Researcher: The target is the bacterial manganese transport regulator: MTGNKEDYLKIIYELGGESKKVSNKEIAEGLGISPPSVSEMVKKLLKEGYVEYTSYQGVSLTEAGLKEAMKIRKRHLLWEVFLAEKLGYDIEDIHEEAEKLEHITSPKLEEHLDRFLNYPEFCPHGSRIRFKEEEN

The starting nanobody, numbered sequentially along its chain, is: QVQLVESGGGLVQAGGSLRLSCGASGTLVSSAGMGWYRQASGKQRELVASIIVSGLTKYADSVKGRFTISRDNAKNTVYLQMNSLKPEDTAVYYCKAVTSNFVSPDRYWGQGTQVTVSS

Backbone model:
Amino acid sequence: MTGNKEDYLKIIYELGGESKKVSNKEIAEGLGISPPSVSEMVKKLLKEGYVEYTSYQGVSLTEAGLKEAMKIRKRHLLWEVFLAEKLGYDIEDIHEEAEKLEHITSPKLEEHLDRFLNYPEFCPHGSRIRFKEEEN
Amino acid sequence: QVQLVESGGGLVQAGGSLRLSCGASGTLVSSAGMGWYRQASGKQRELVASIIVSGLTKYADSVKGRFTISRDNAKNTVYLQMNSLKPEDTAVYYCKAVTSNFVSPDRYWGQGTQVTVSS
């Protein structure tokens, strides 16, 4: 999956798209891009089975879309811990760097990073990294 | 919604001490990245000290050994203990909170408190 598609799944998840419908307008505002660009990418995500569309209400994540969004979320948050605790990044700067790193993180690197950090529960800004389904 | 209120600034002679306080509402200091920043006249705002959710602290090289950041979770307050103050520490000091949002974190600033160190 490309980094651009991953950013869409992230914003849909953040807007509550696992349980409710998210409009193209909300997505466009969240990403700071044009509504036509959102419409084009949403069509690709629909075709690939990551989202589903409900007329007059918008899109929500499928099980596959949610799985991908949660994967990228975990990678982002693990990098935040690493940048802050091991590299001493300013709290102002950790998000932007983690956002770049999340899209290029392999499953192998994710697992090694998680273990190296001793399976942290929270990111530097207070987000929970783990849910019960991960059994950690 | 989130509000940060600094206090404890003032005029102090070189070698003196001050303790700054940052009272928070609308968020918990234990659940946010918290920091003190300062801006001297004509300069860019710079990090002085920070404390993240795990409790790990970070300091600017210019203040290491003289300044201590701490938090009191029961009072929902972050402190900056400033010892051995120098004229170069003269600035407006700002409290900052960075709260959780993995897409785009929310950032909040206090109004600032003036610290003036006379020689």

How does it sit?

Modeller: Its CDR2 lies against the target's Glu85, Gly88 and Pro124, while framework Tyr37 and Leu47 meet the target's Asp90. CDR3 pairs Lys96 and Arg107 with the target's Glu92, hydrogen-bonds to its His125 backbone and reaches its Lys10 and Arg73. These structures and all the outcomes, however plausible, are computed rather than measured.

Researcher: Does Met34→Ile/Ser50→Gly/Ser54→Glu compromise binding relative to the start?

Modeller: Yes, it is predicted to. In CDR2, Ser54 hydrogen-bonds to the target's Glu85; glutamate loses that bond and may be repelled. Positions 34 and 50 only graze the target's Ile91, and glycine loses even that. The start remains the running best.

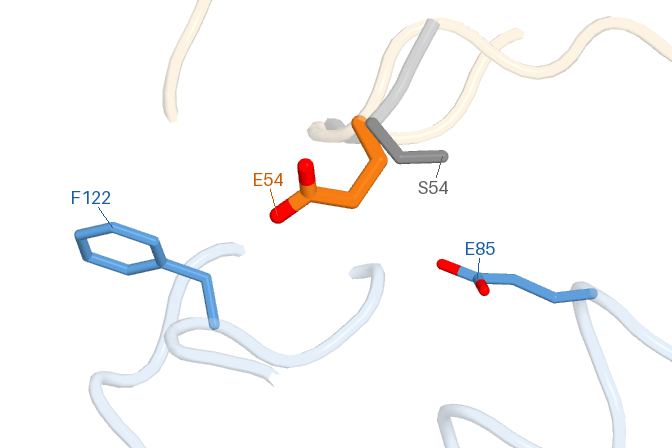
Ser54→Glu near the target's Glu85 and Phe122, with the old side chain gray, the new one orange and target residues blue. Dashes in these pictures mark polar contacts in a single prediction; some don't hold up in repeat predictions, and the text doesn't count them.

Researcher: What's the effect of Leu56→Lys/Ser104→Gly on binding?

Modeller: Negative, by prediction. Lysine keeps leucine's contact with the target's Glu85 and adds a hydrogen bond to its backbone, but no salt bridge. Position 104 in CDR3 just brushes the target's His95 either way. The contacts don't clearly explain the decline.

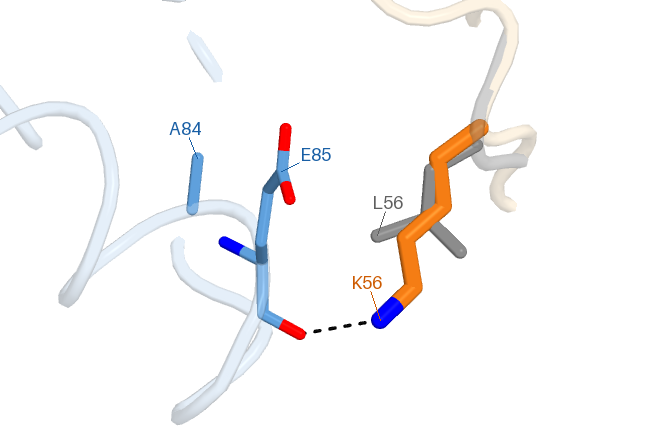
Leu56→Lys beside the target's Ala84 and Glu85.

Researcher: Does the Val98→Asn/Arg107→Asp variant outperform the running best at binding?

Modeller: No, it is expected to underperform. In CDR3, valine rests against the target's Ile91 and His125, whereas polar asparagine keeps only His125. Aspartate loses arginine's salt bridge to the target's Glu92 and brings negative charge toward an acidic patch. Either change could be responsible.

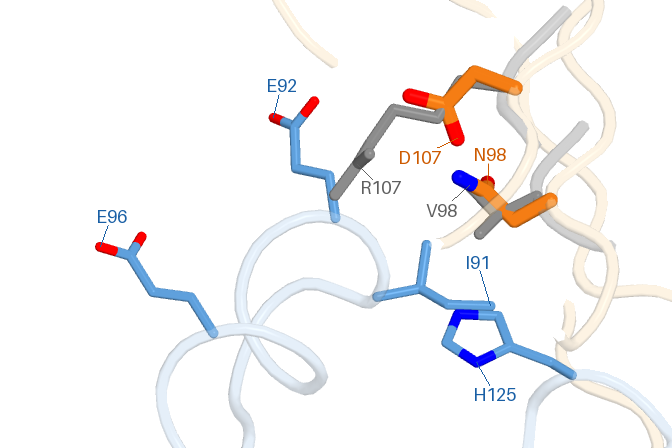
Val98→Asn/Arg107→Asp with the target's Ile91, Glu92, Glu96 and His125.

Researcher: Suppose someone swapped in Ser100→Glu/Phe102→Arg/Pro105→Ile. Would that be an upgrade for binding?

Modeller: Yes, a predicted upgrade, and the new running best. Glu100 keeps serine's backbone bond and adds hydrogen bonds to the target's His76 and His125, despite the like charge of its nearby Glu80. Phe102 lies against the target's Lys10, Arg73 and His76; arginine instead bonds to its Tyr13 backbone and forms a salt bridge with Glu18. Ile105 meets the target's His95, as proline does. The new polar pairings probably help, though no change is tested alone.

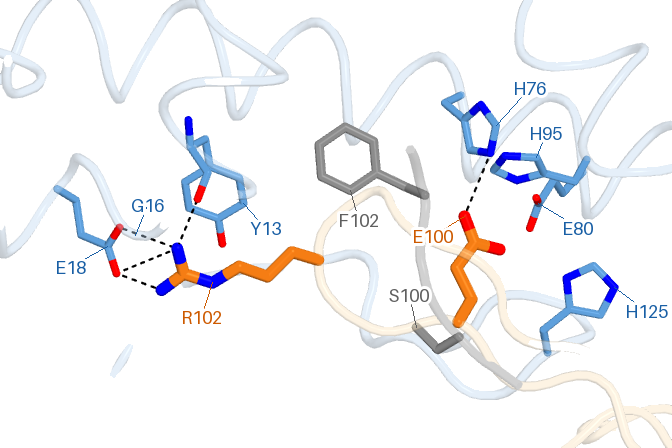
Ser100→Glu/Phe102→Arg among the target's Tyr13, Glu18, His76, Glu80 and His125.

Researcher: Does Ser104→Arg/Arg107→Ser enhance binding?

Modeller: No, modelled binding is about unaltered, so neither change is kept. The binder loses Ser104's hydrogen bond to the target's Glu14 and Arg107's bonds to its Glu92, and neither replacement finds a steady partner. Those links seem dispensable here, perhaps because exposed polar groups are nearly as well satisfied by water.

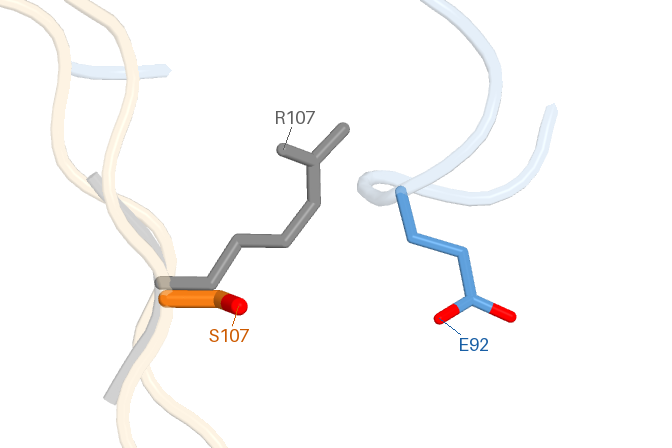
Arg107→Ser near the target's Glu92.

Researcher: Does Glu100→Tyr/Arg102→Gly compromise binding?

Modeller: Yes, severely, in the prediction. Tyrosine leans on the target's Leu77, His95 and His125 but makes none of glutamate's hydrogen bonds. Glycine gives up arginine's hold on the target's Tyr13 and Glu18. Removing both polar anchors at once likely explains the large drop.

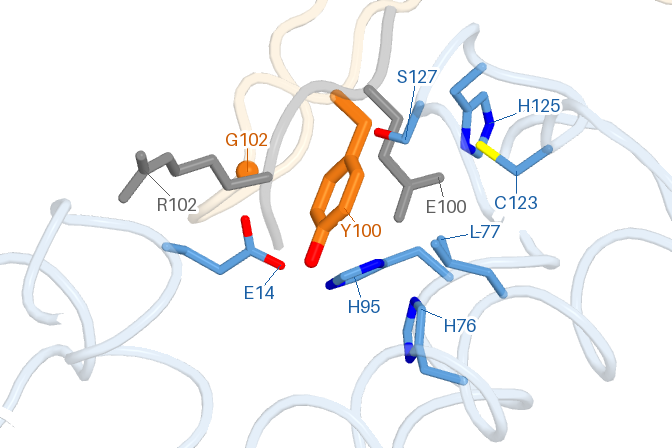
Glu100→Tyr/Arg102→Gly with the target's Glu14, His76, Leu77, His95 and His125.

Researcher: What does Val53→Trp/Ile105→Thr/Arg107→Lys do to binding?

Modeller: Negative, and strongly so, as computed. Tryptophan keeps the backbone bond to the target's Pro124 but trades His125 for Phe122 and Gly126. Thr105 still meets the target's His95, while Lys107 loses the Glu92 salt bridge. The binder's Glu100 also loses its backbone bond to His125, so the bulky ring may be unseating that loop contact.

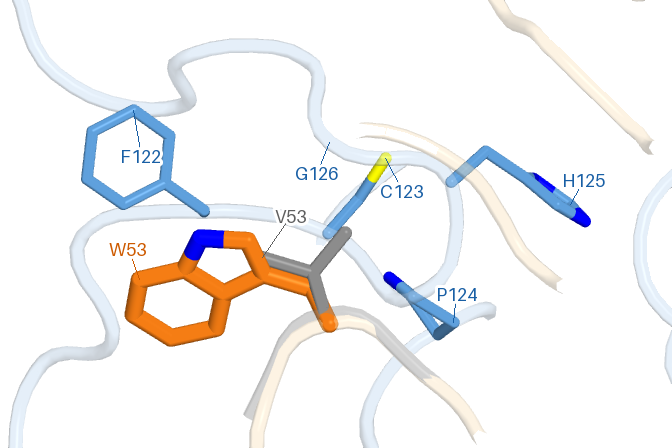
Val53→Trp along the target's loop from Phe122 to Gly126.

Researcher: Does Lys58→Arg/Val98→Pro outperform the running best?

Modeller: No, it is predicted to underperform badly. Arginine reproduces lysine's contacts with the target's Gly88. Proline keeps the target's Ile91 but loses His125, and the binder's Lys96 lets go of Glu92. Proline's constrained backbone may distort the base of CDR3.

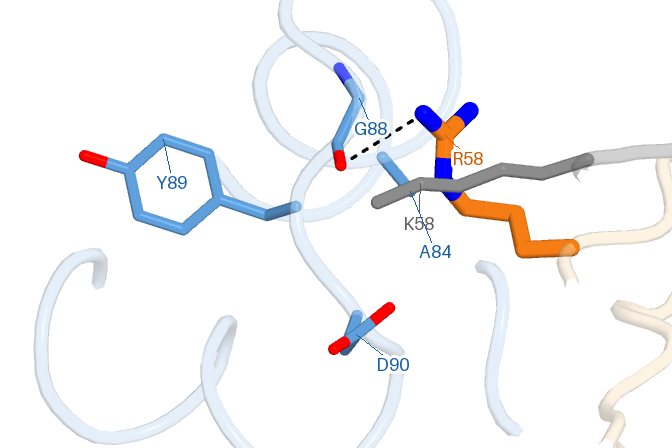
Lys58→Arg near the target's Ala84, Gly88, Tyr89 and Asp90.

Researcher: Would swapping in Gly33→Tyr/Ser104→Gly be an upgrade?

Modeller: No, an expected downgrade. Gly33 in CDR1 skims the target's Ile91, Pro124 and His125. Tyrosine presses on Ile91, but the binder's Tyr37 and Leu47 leave the target's Asp90, suggesting the ring wedges the surfaces apart. Gly104 also loses serine's bond to the target's Glu14.

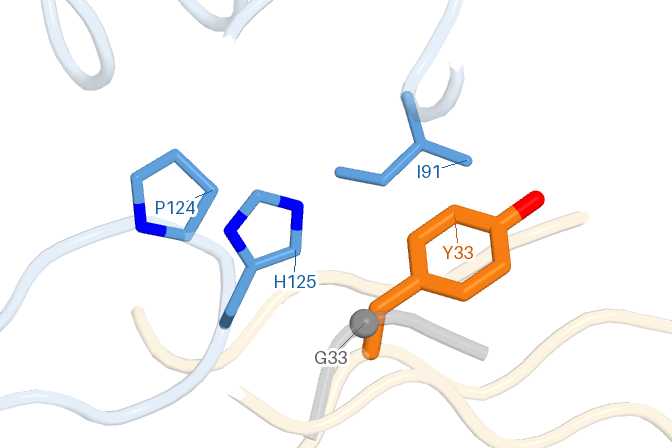
Gly33→Tyr facing the target's Ile91, Pro124 and His125.

Researcher: Does Ile52→Val/Leu56→Lys enhance binding?

Modeller: No, predicted binding is much the same, and the running best stands. Valine retains the target's Pro124 and adds Glu85, which position 56 touches as leucine or lysine. Again lysine forms no salt bridge, so a nearby acid doesn't guarantee a benefit.

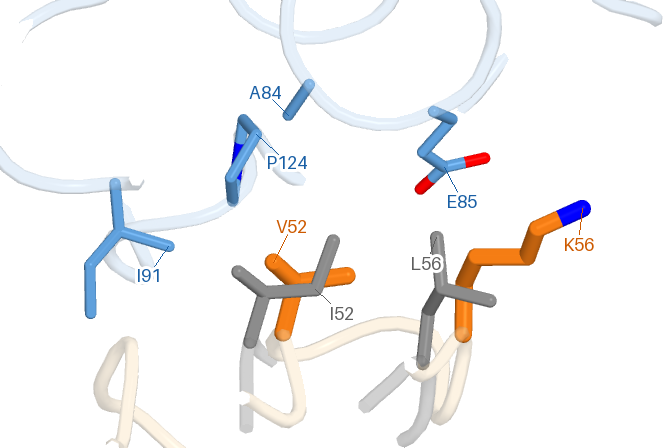
Ile52→Val/Leu56→Lys with the target's Ala84, Glu85, Ile91 and Pro124.

Researcher: Does Ser50→Pro/Arg107→Asn compromise binding?

Modeller: Yes, according to the prediction. Proline loosens serine's contact with the target's Ile91, and asparagine loses Glu92. Since losing Arg107 is tolerated in an earlier step, I suspect proline disturbs the strand entering CDR2; the binder's Lys58 does lose its bond to the target's Gly88.

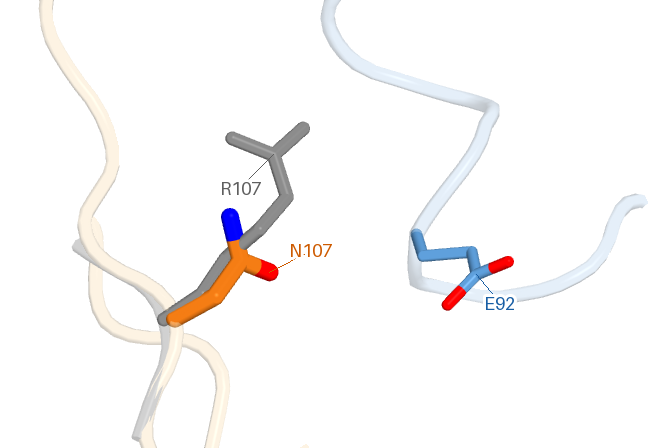
Arg107→Asn near the target's Glu92.

Researcher: What's the effect of Lys96→Tyr/Arg102→Ser/Ser104→Asp?

Modeller: Negative, as modelled. Tyr96 replaces a salt bridge to the target's Glu92 with packing against it and Ile91. Ser102 bonds to the target's Lys10 and Glu14 but gives up Tyr13 and Glu18, and Asp104 loses Glu14. Removing two positive charges and adding a negative one probably suits this acidic surface poorly.

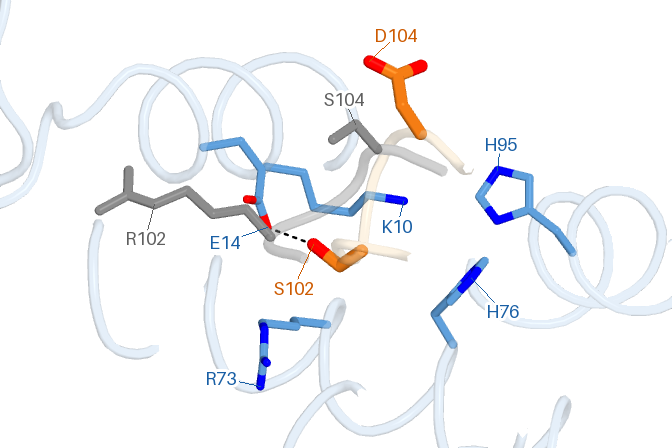
Arg102→Ser/Ser104→Asp near the target's Lys10, Glu14, Arg73 and His95, with the old binder laid onto the new pose.

Researcher: Does Ala32→His/Ser54→His outperform the running best?

Modeller: No, it falls far short in predicted binding. Position 32 only grazes the target's Pro124 and His125 either way. His54 keeps the bond to the target's Glu85 and adds Phe122 and Cys123, while the binder's Glu100 loses Cys123. Crowding is possible, but the contacts don't explain so large a loss.

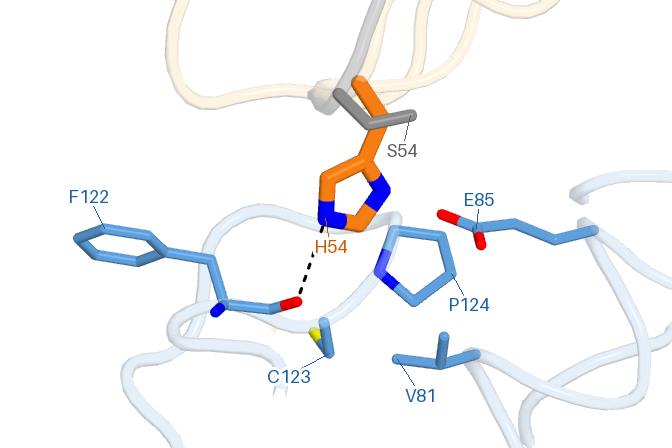
Ser54→His with the target's Glu85, Phe122, Cys123 and Pro124.

Researcher: Suppose someone swapped in Gly35→Met/Glu100→Ser. An upgrade?

Modeller: No, a computed downgrade. Methionine in CDR1 makes fuller contact with the target's Ile91 than glycine does. Serine keeps the backbone bond to the target's His125 but loses the side-chain bonds to both His76 and His125. That fits a preference for glutamate, though methionine's bulk may contribute.

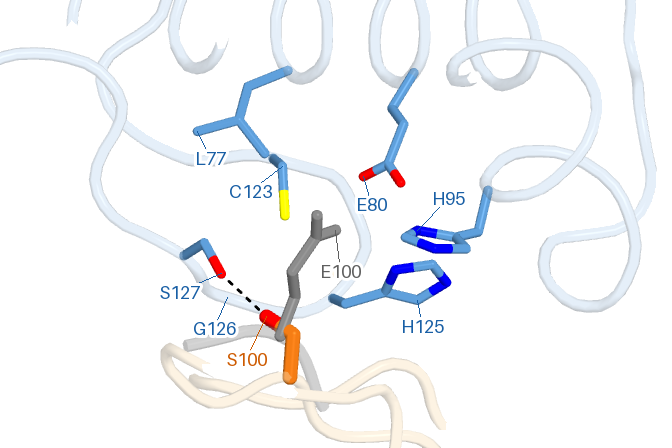
Glu100→Ser near the target's Glu80, Cys123, His125 and Ser127.

Researcher: Does Ile52→Thr/Val98→Ile enhance binding?

Modeller: Yes, it is predicted to, and this becomes the running best. Thr52 keeps the contact with the target's Pro124. Ile98 retains the target's Ile91 and His125 and also reaches Glu92. Its extra carbon plausibly fills that space better, although threonine may share the credit.

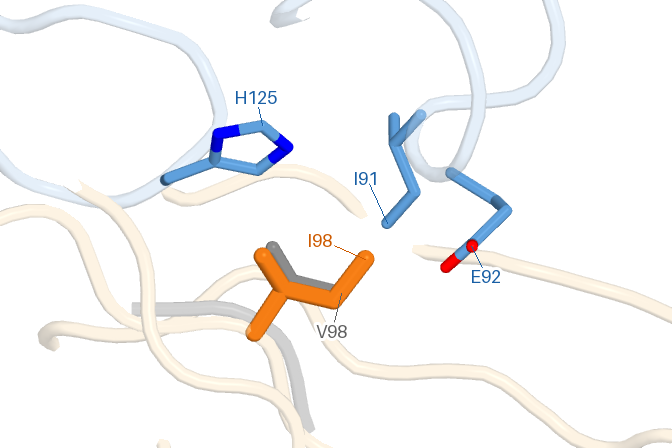
Val98→Ile among the target's Ile91, Glu92 and His125.

Researcher: Does Gly33→Trp/Arg102→Met compromise binding?

Modeller: Yes, the expected loss is large. Methionine spreads over the target's Lys10, Tyr13, Ala69 and Met70 but forfeits the Glu18 salt bridge. Tryptophan presses on the target's Ile91 and His125, and the framework leaves Asp90, as with tyrosine there. Added packing apparently cannot offset those losses.

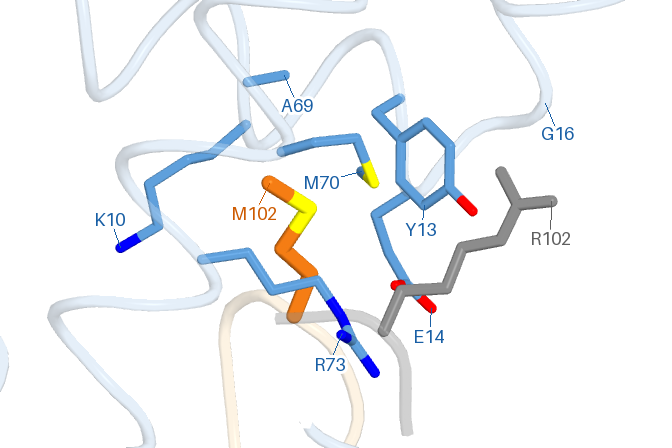
Arg102→Met with the target's Lys10, Tyr13, Glu14, Ala69, Met70 and Arg73.

Researcher: And Met34→Ile/Leu56→Phe/Ile98→Tyr?

Modeller: Positive, by prediction, so all three are kept. Tyr98 preserves isoleucine's packing and adds a hydrogen bond to the target's Glu92, a plausible source of the gain. Phe56 still rests on the target's Glu85, and position 34 still just grazes Ile91. The binder's Lys58 gains a salt bridge to Asp90, while its Tyr37 and Ser54 lose their hydrogen bonds.

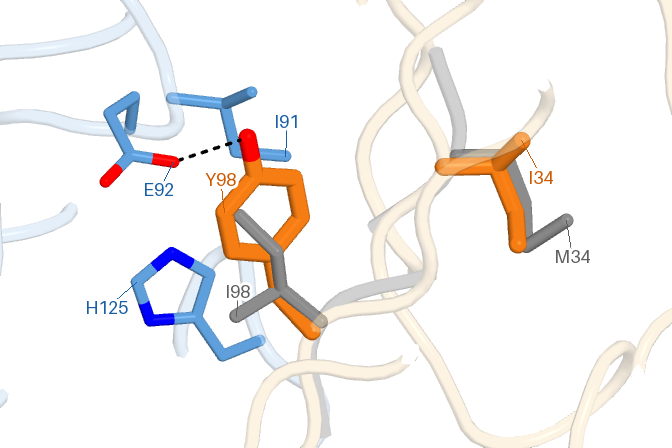
Ile98→Tyr/Met34→Ile with the target's Ile91, Glu92 and His125.

Researcher: Which design is best overall?

Modeller: That one, with a confidently modelled interface and far better predicted binding than the start. It carries Met34→Ile/Ile52→Thr/Leu56→Phe/Val98→Tyr/Ser100→Glu/Phe102→Arg/Pro105→Ile and reads: QVQLVESGGGLVQAGGSLRLSCGASGTLVSSAGIGWYRQASGKQRELVASITVSGFTKYADSVKGRFTISRDNAKNTVYLQMNSLKPEDTAVYYCKAYTENRVSIDRYWGQGTQVTVSS

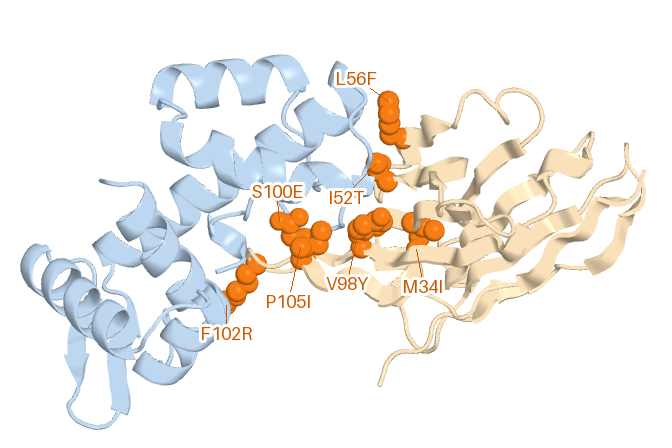
The whole final complex, target pale blue and binder pale orange, with side chains that differ from the start as orange spheres.

Researcher: What does this target want from a binder?

Modeller: Every step combines changes, so single preferences are inferences. The predictions favor a CDR3 with isoleucine or tyrosine at 98, covering the target's Ile91, Glu92 and His125; glutamate at 100, bonding to its histidines; and arginine at 102, reaching its Tyr13 and Glu18. The binder's Lys58 and Lys96 complement the target's Asp90 and Glu92, and Val53 holds its Pro124 backbone. Binder positions 52 and 56 look more tolerant, and Arg107 is not always needed.

The predictions favor keeping binder positions 32, 33, 35, 53 and 54 small, and avoiding proline at 50 or 98 and acids facing the target's Glu85 or Glu92. Extra packing tends not to pay when it costs the polar anchors.